Student: The target is a DUF3791 domain-containing protein from Eubacteriales, possibly just one domain of it. The binder is a nanobody, numbered sequentially.

Target: MEANKILLQSLYKKIILEFSIRTGKDLEESMNYFYTSQIYELISEGVSDLHCRGAKYLAEELMLEEGFIEHKGFLK

Starting binder: QVQLQESGGGLVQAGGSLRLSCAASGSSGPIYGMGWYRQAPGKQREFVAISLPLLELYAGSVKGRFTISRDNAKNTVYLQMNSLEPEDTAVYYCNVKARRTKYWGQGTQVTVSA

Predicted starting complex, target first:
Amino acid sequence: MEANKILLQSLYKKIILEFSIRTGKDLEESMNYFYTSQIYELISEGVSDLHCRGAKYLAEELMLEEGFIEHKGFLK
Amino acid sequence: QVQLQESGGGLVQAGGSLRLSCAASGSSGPIYGMGWYRQAPGKQREFVAISLPLLELYAGSVKGRFTISRDNAKNTVYLQMNSLEPEDTAVYYCNVKARRTKYWGQGTQVTVSA
Repeated sequence: MEANKILLQSLYKKIILEFSIRTGKDLEESMNYFYTSQIYELISEGVSDLHCRGAKYLAEELMLEEGFIEHKGFLK
Repeated sequence: QVQLQESGGGLVQAGGSLRLSCAASGSSGPIYGMGWYRQAPGKQREFVAISLPLLELYAGSVKGRFTISRDNAKNTVYLQMNSLEPEDTAVYYCNVKARRTKYWGQGTQVTVSA
């Protein structure tokens, strides 16, 4: 069974939308950030179960990758 | 220009352990992902493990046996490989993403004998 391409595309759209909302970048710029990112590469290659993570979580990873937020420690 | 220095490979008997290290130097900006890929003779390069800010990811074939860790102060990533099997024999490549550029190490040979 092929990986759910439709579900992956829906996930990608949700990540891009969340990134756009949180960073203030428009959708075109947000798409460029996502599709050139390491997080997209890992998801598209099927690494672990990364595609099962939430879009908000993955958008936060993208924001960390691009330097829009800092990882201030994983302490809660 | 980021430079990667890998070490820790070698020959080990099945069931043994090795620890790989990869030190990154020369980065003028933050490093996002630090990880490992491997390539066995006649096979395509495959993902092994990567350390991201929020999580660590592993290939299914190594999960539970390999542990990735990093020391951000030294820009160094480590791969602790336990319970090694002959199928783990490969050249292991360090992979680092700094800003928008991926860098690859020269590779270190890991050979697991039966």

What is the site like?

Tutor: It spans helices and adjoining loops, mixing hydrophobic side chains with many glutamates. All structures and outcomes here are computed, not measured. Each variant is compared with the parent sequence, the best design so far.

Student: The binder's Leu52, in CDR2, rests against target Leu42 and Glu61. Would p.Leu52Glu be a step backward?

Tutor: Yes, predicted binding worsens. No reliable bound arrangement emerges, probably because a negative charge suits neither a leucine nor another glutamate.

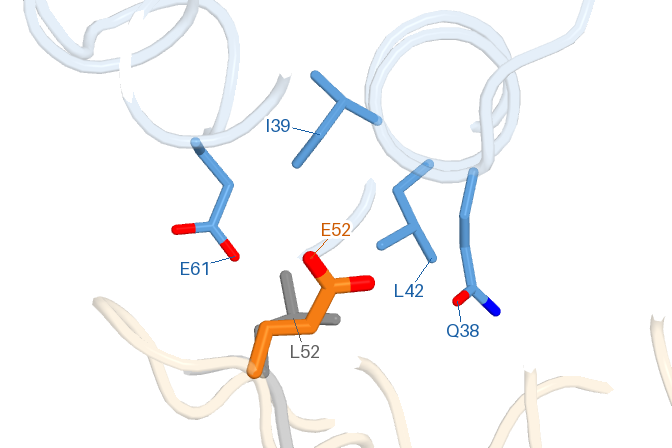
Here p.Leu52Glu is shown near target Leu42 and Glu61, with the old side chain gray, the new one orange and target residues blue. In every panel, a dashed line is a polar contact in that particular model; a bond that most other predictions lack is treated as absent in the text.

Student: Lys102, in CDR3, forms a salt bridge with target Glu41. What's the likely effect of p.Lys102Tyr?

Tutor: Likely no real change. Tyrosine hydrogen-bonds to target Glu41 and the backbone of Gln38, and lies against Gln38, apparently making up for the salt bridge.

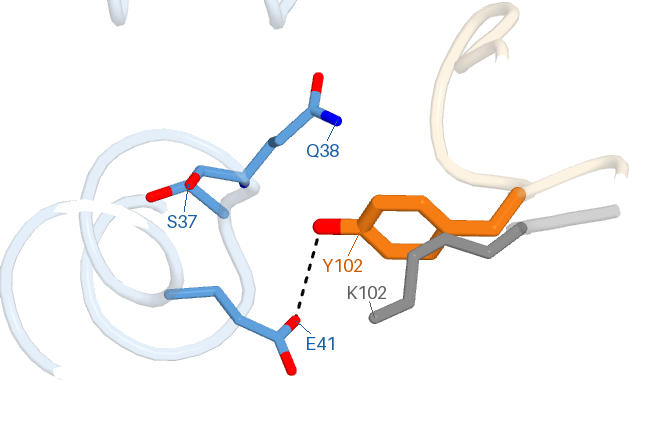
The change p.Lys102Tyr is shown with target Ser37, Gln38 and Glu41.

Student: Arg100, in CDR3, hydrogen-bonds to target Thr36 and pairs with Glu66. Is binding preserved, improved, or reduced following p.Arg100Pro?

Tutor: Preserved, in the model. Proline makes no lasting contact, but binder Arg99 now meets target Glu66, perhaps compensating.

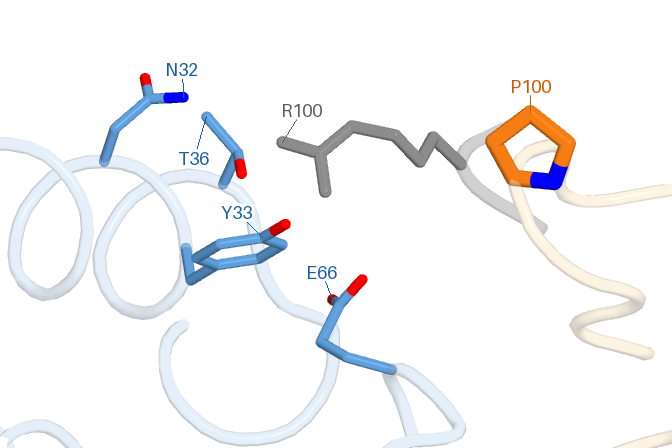
Target Tyr33, Thr36 and Glu66 appear with p.Arg100Pro.

Student: Leu54, in CDR2, touches target Tyr57, Glu60, Glu61 and Leu64, with a backbone hydrogen bond to Glu61. Can you tell me whether p.Leu54Pro improves or worsens binding?

Tutor: Neither; the prediction looks neutral. Proline, lacking a backbone NH, touches only target His71. Gains elsewhere, including binder Phe47 against target Leu42, may offset the losses.

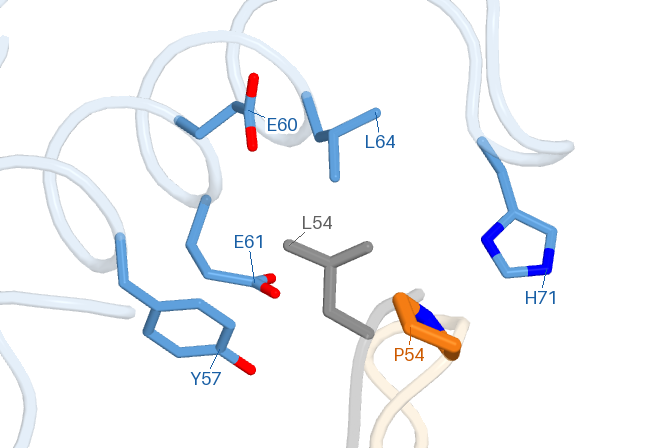
This view shows p.Leu54Pro with target Tyr57, Glu61, Leu64 and His71.

Student: For that same leucine, classify p.Leu54Val: enhancing, neutral, or detrimental?

Tutor: Predicted neutral. Valine also touches only target His71, suggesting that leucine's wider reach is dispensable here.

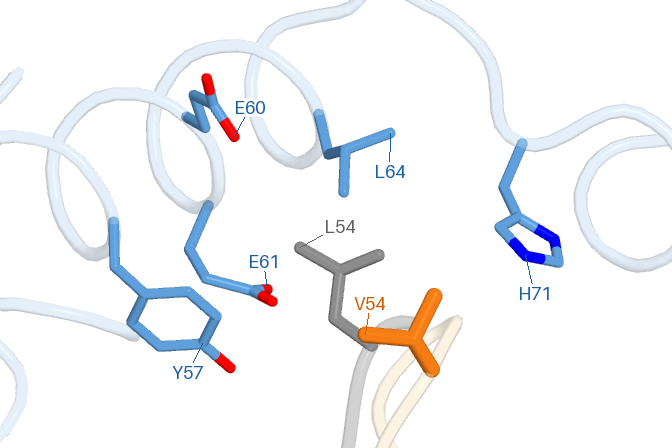
This view shows p.Leu54Val with target Tyr57, Glu61, Leu64 and His71.

Student: Tyr32, in CDR1, contacts target Gln38, Leu64 and Glu65 and hydrogen-bonds to Glu61. Will p.Tyr32Lys let the binder engage more strongly?

Tutor: No, about as strongly, by prediction. Lysine still lies along target Leu64 and Glu65, and a salt bridge to Glu70 may replace the lost hydrogen bond.

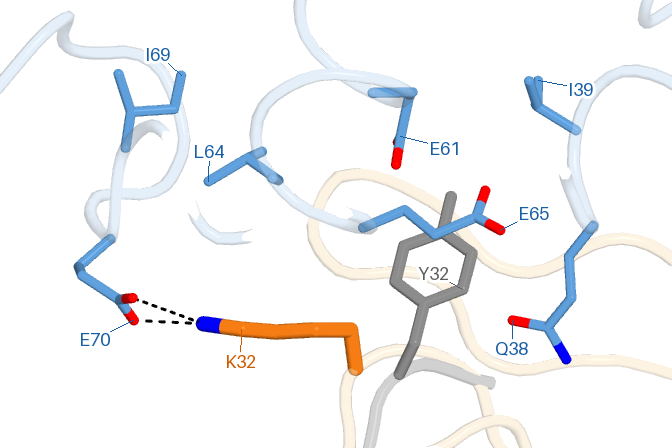
The change p.Tyr32Lys appears among target Glu61, Leu64, Glu65 and Glu70.

Student: Also in CDR2, Leu55 touches target Tyr57, and Tyr58 grazes target Ser48. Would combining p.Leu54Pro, p.Leu55Ile and p.Tyr58Phe be a step backward?

Tutor: No, computationally more like standing still. Pro54 meets target His71, Ile55 only brushes Arg53 and Tyr57, and Phe58 makes a backbone hydrogen bond to Ser48. Gains and losses seem to cancel.

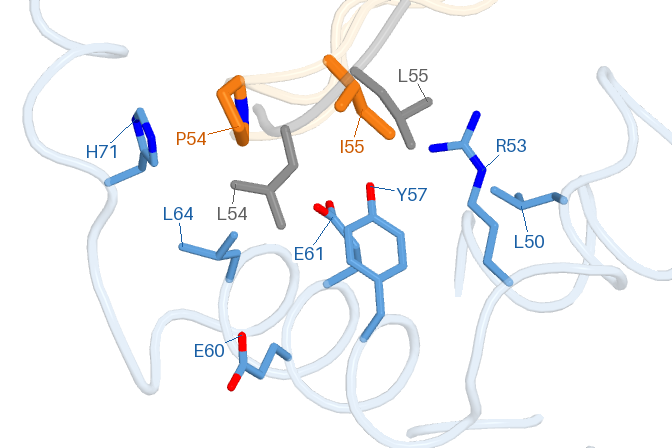
The changes p.Leu54Pro and p.Leu55Ile are drawn with target Arg53, Tyr57, Glu61 and His71.

Student: Back at Leu55, beside target Tyr57, what's the likely effect of p.Leu55Tyr?

Tutor: Likely little difference. The ring reaches target Leu50, Arg53 and Glu61, but binder Leu54 loses target Tyr57. There seems to be room for bulk without a reward for it.

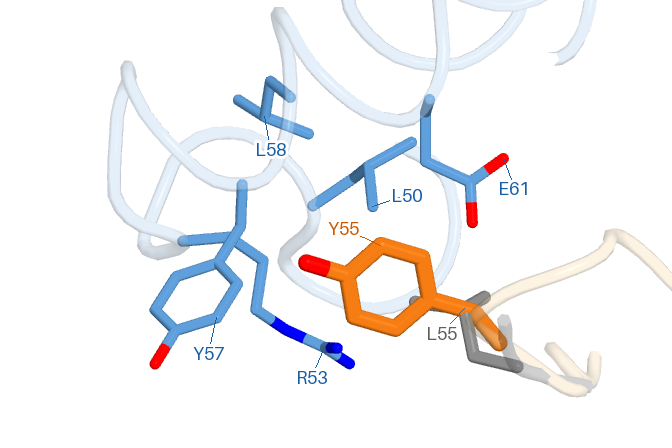
Target Leu50, Arg53, Tyr57 and Glu61 surround p.Leu55Tyr.

Student: Returning to Leu52, against target Leu42 and Glu61, is binding preserved, improved, or reduced following p.Leu52Tyr?

Tutor: Reduced, the model says, with no dependable placement of the binder. Taken with the glutamate, this suggests a snug spot that wants a moderately sized nonpolar side chain.

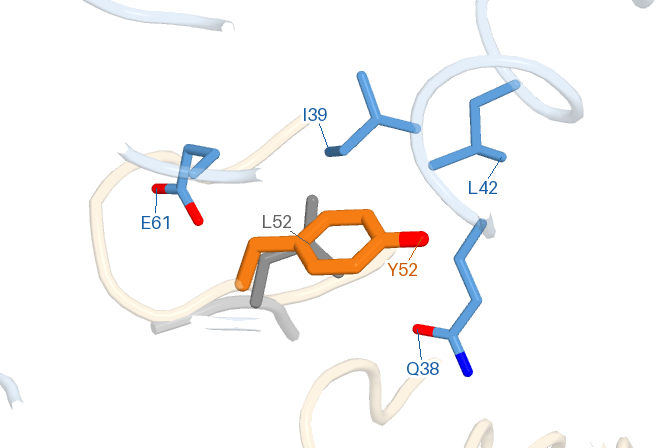
The change p.Leu52Tyr is shown near target Gln38, Leu42 and Glu61.

Student: Pro30, in CDR1, has no stable contact. Pro53, in CDR2, touches target Leu64 and His71, with a backbone hydrogen bond to His71, and Leu55 touches target Tyr57. Do p.Pro30Arg, p.Pro53Ile and p.Leu55Met together improve or worsen binding?

Tutor: They improve predicted binding, and all are carried into the parent sequence. Arg30 bonds to the target's Leu64 backbone and pairs with Glu70. Ile53 contacts target Leu64, His71 and Phe74, while Met55 contacts Leu50, Tyr57 and Glu61; both form backbone hydrogen bonds to Glu61. Charge pairing and broader packing could each help, but no single change can be credited.

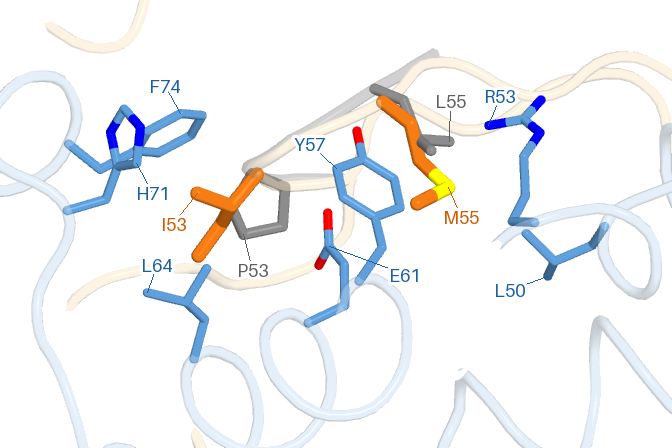
The changes p.Leu55Met and p.Pro53Ile are drawn with target Leu50, Tyr57, Glu61, Leu64, His71 and Phe74.

Student: Leu57, in CDR2, lies against target Val47, Ser48 and Leu50. Would you classify p.Leu57Val as enhancing, neutral, or detrimental?

Tutor: Enhancing, as modelled, so it is kept. Valine touches only target Leu50, but the smaller side chain may let the binder settle closer. Binder Arg30 gains the target's Glu65 backbone, Tyr32 packs against target Glu61, and Met55 trades target Leu50 for Leu58.

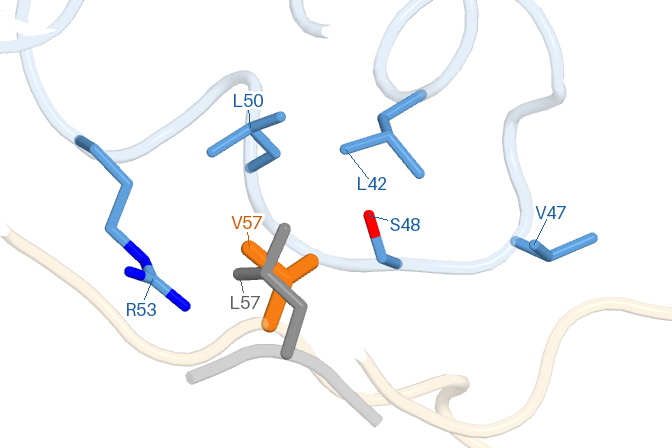
Target Val47, Ser48 and Leu50 appear with p.Leu57Val.

Student: In this parent sequence, Lys102 still pairs with target Glu41. Will p.Lys102Tyr let the binder engage more strongly?

Tutor: No, expect about the same strength. Tyrosine leans on target Gln38 and Glu41 and hydrogen-bonds to Glu41, again apparently an even trade.

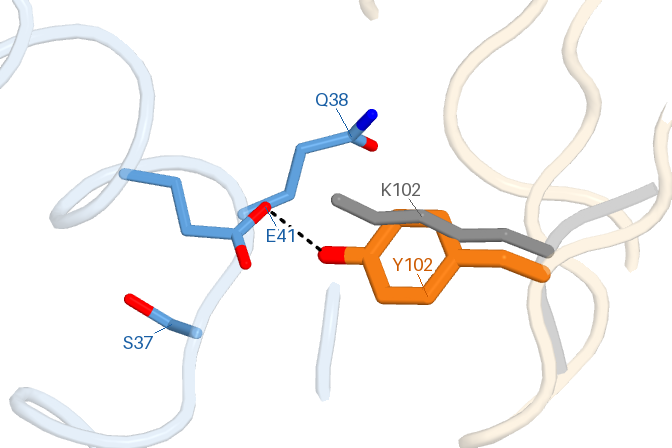
This close-up shows p.Lys102Tyr beside target Ser37, Gln38 and Glu41.

Student: Gly33, in CDR1, hardly reaches target Gln38. Would p.Gly33Ser be a step backward?

Tutor: No, a predicted step forward, and it joins the parent sequence. Serine hydrogen-bonds to target Gln38, its small hydroxyl probably filling a gap. Binder Lys97 also gains a bond to the target's Thr36 backbone, though Met55 loses its backbone bond to target Glu61.

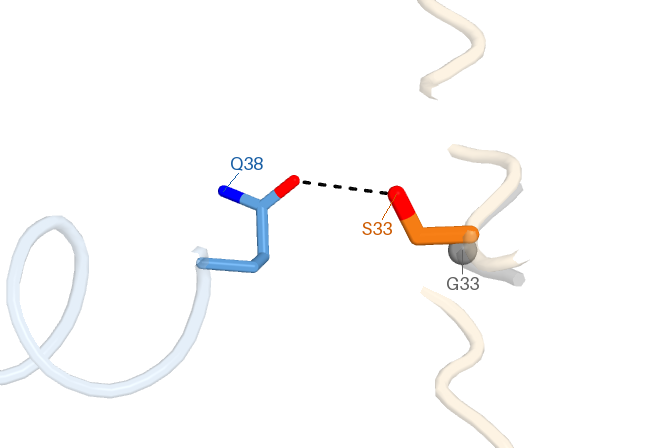
The change p.Gly33Ser is shown with target Gln38.

Student: Gly29, in CDR1, has no persistent target contact. What's the likely effect of p.Gly29Glu?

Tutor: Likely none to speak of. Glutamate finds no partner either, presumably sitting too far away for its charge to matter.

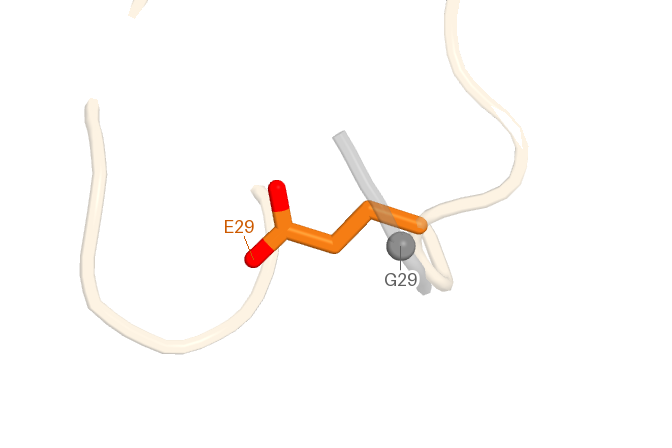
The change p.Gly29Glu has no target residue close enough to draw.

Student: In CDR1, Arg30 bonds to the target's Leu64 and Glu65 backbone, and Ile31 has no regular contact. Tyr32 touches target Gln38, Glu61, Leu64 and Glu65, hydrogen-bonding to Glu61. Is binding preserved, improved, or reduced following p.Arg30Lys, p.Ile31Val and p.Tyr32Phe together?

Tutor: Reduced, according to the prediction. Lys30 and Val31 merely skim target Leu75 and Phe74, respectively, and Phe32 keeps only Glu65. The lost hydrogen bonds are a plausible cause, though this variant cannot separate the changes.

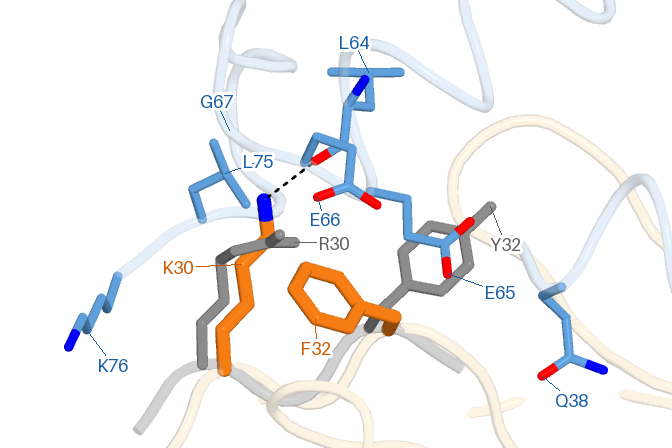
The changes p.Tyr32Phe and p.Arg30Lys are drawn with target Gln38, Leu64, Glu65 and Leu75.

Student: With Ser33 in place and Lys102 still paired with target Glu41, can you tell me whether p.Lys102Tyr improves or worsens binding?

Tutor: Neither; it is computed as neutral. Tyrosine touches target Gln38 and bonds to Glu41, while binder Ile50 loses target Gln38 and Lys97 loses target Thr36. Either hydrogen-bond donor seems to satisfy Glu41.

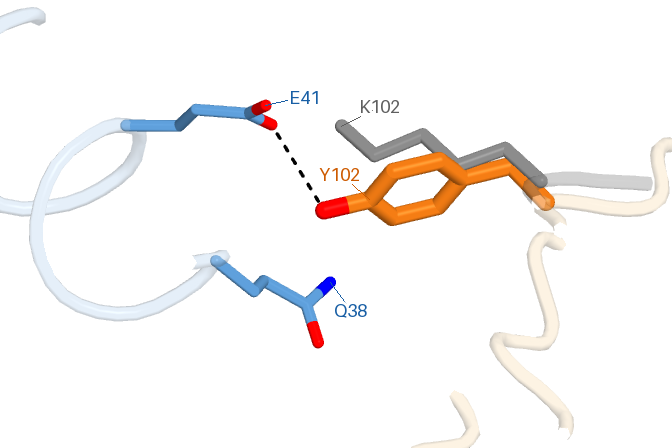
Target Gln38 and Glu41 accompany p.Lys102Tyr.

Student: Tyr32 still has its packing and its hydrogen bond to target Glu61. Classify p.Tyr32Phe alone: enhancing, neutral, or detrimental?

Tutor: Strongly detrimental, by prediction. Phenylalanine keeps target Leu64 and Glu65 but loses Gln38 and Glu61. Since lysine was tolerated in an earlier parent sequence, this position probably needs a polar tip that can engage a glutamate. The contacts don't explain why this change fares worse alone than in combination.

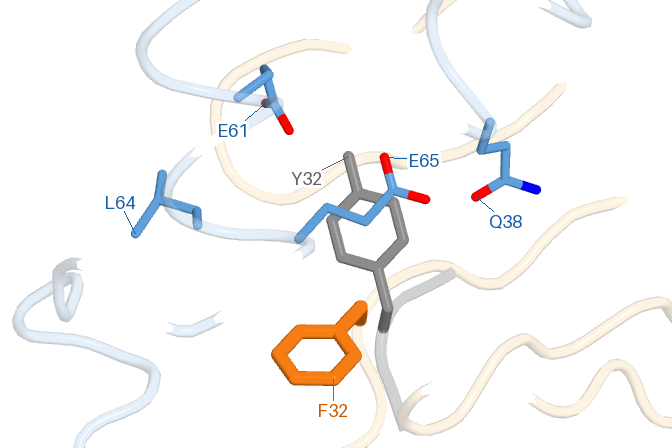
The change p.Tyr32Phe is shown with target Gln38, Glu61, Leu64 and Glu65.

Student: Which design is best overall?

Tutor: The one carrying p.Pro30Arg, p.Gly33Ser, p.Pro53Ile, p.Leu55Met and p.Leu57Val. It is predicted to bind far better than the start, with moderate confidence in its interface.

Final binder: QVQLQESGGGLVQAGGSLRLSCAASGSSGRIYSMGWYRQAPGKQREFVAISLILMEVYAGSVKGRFTISRDNAKNTVYLQMNSLEPEDTAVYYCNVKARRTKYWGQGTQVTVSA

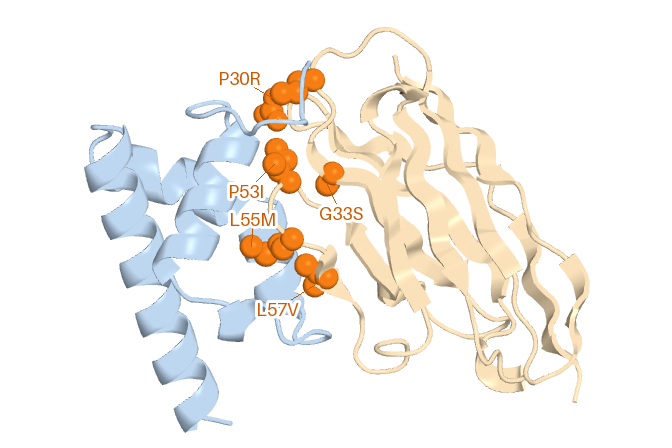
The whole final complex shows the target pale blue, the binder pale orange and side chains that differ from the start as orange spheres.

Student: So what does this target want from a binder?

Tutor: The predictions favor hydrophobic packing from CDR2 and polar bonds from CDR1. In CDR2, that means leucine at 52 against target Leu42 and the smaller valine at 57 against target Leu50. In CDR1, it means tyrosine at 32 bonding to target Glu61 and serine at 33 bonding to target Gln38. Binder Arg30, Ile53 and Met55 are favored as a set, along the helix bearing target Tyr57, Glu61 and Leu64.

Basic CDR3 residues pair with target Glu41, Glu65 and Glu66, although binder positions 100 and 102 tolerate the replacements tried, as do 29 and 54. The predictions argue against an acidic or bulky aromatic residue at 52 and, most sharply, against removing the hydroxyl from the binder's Tyr32.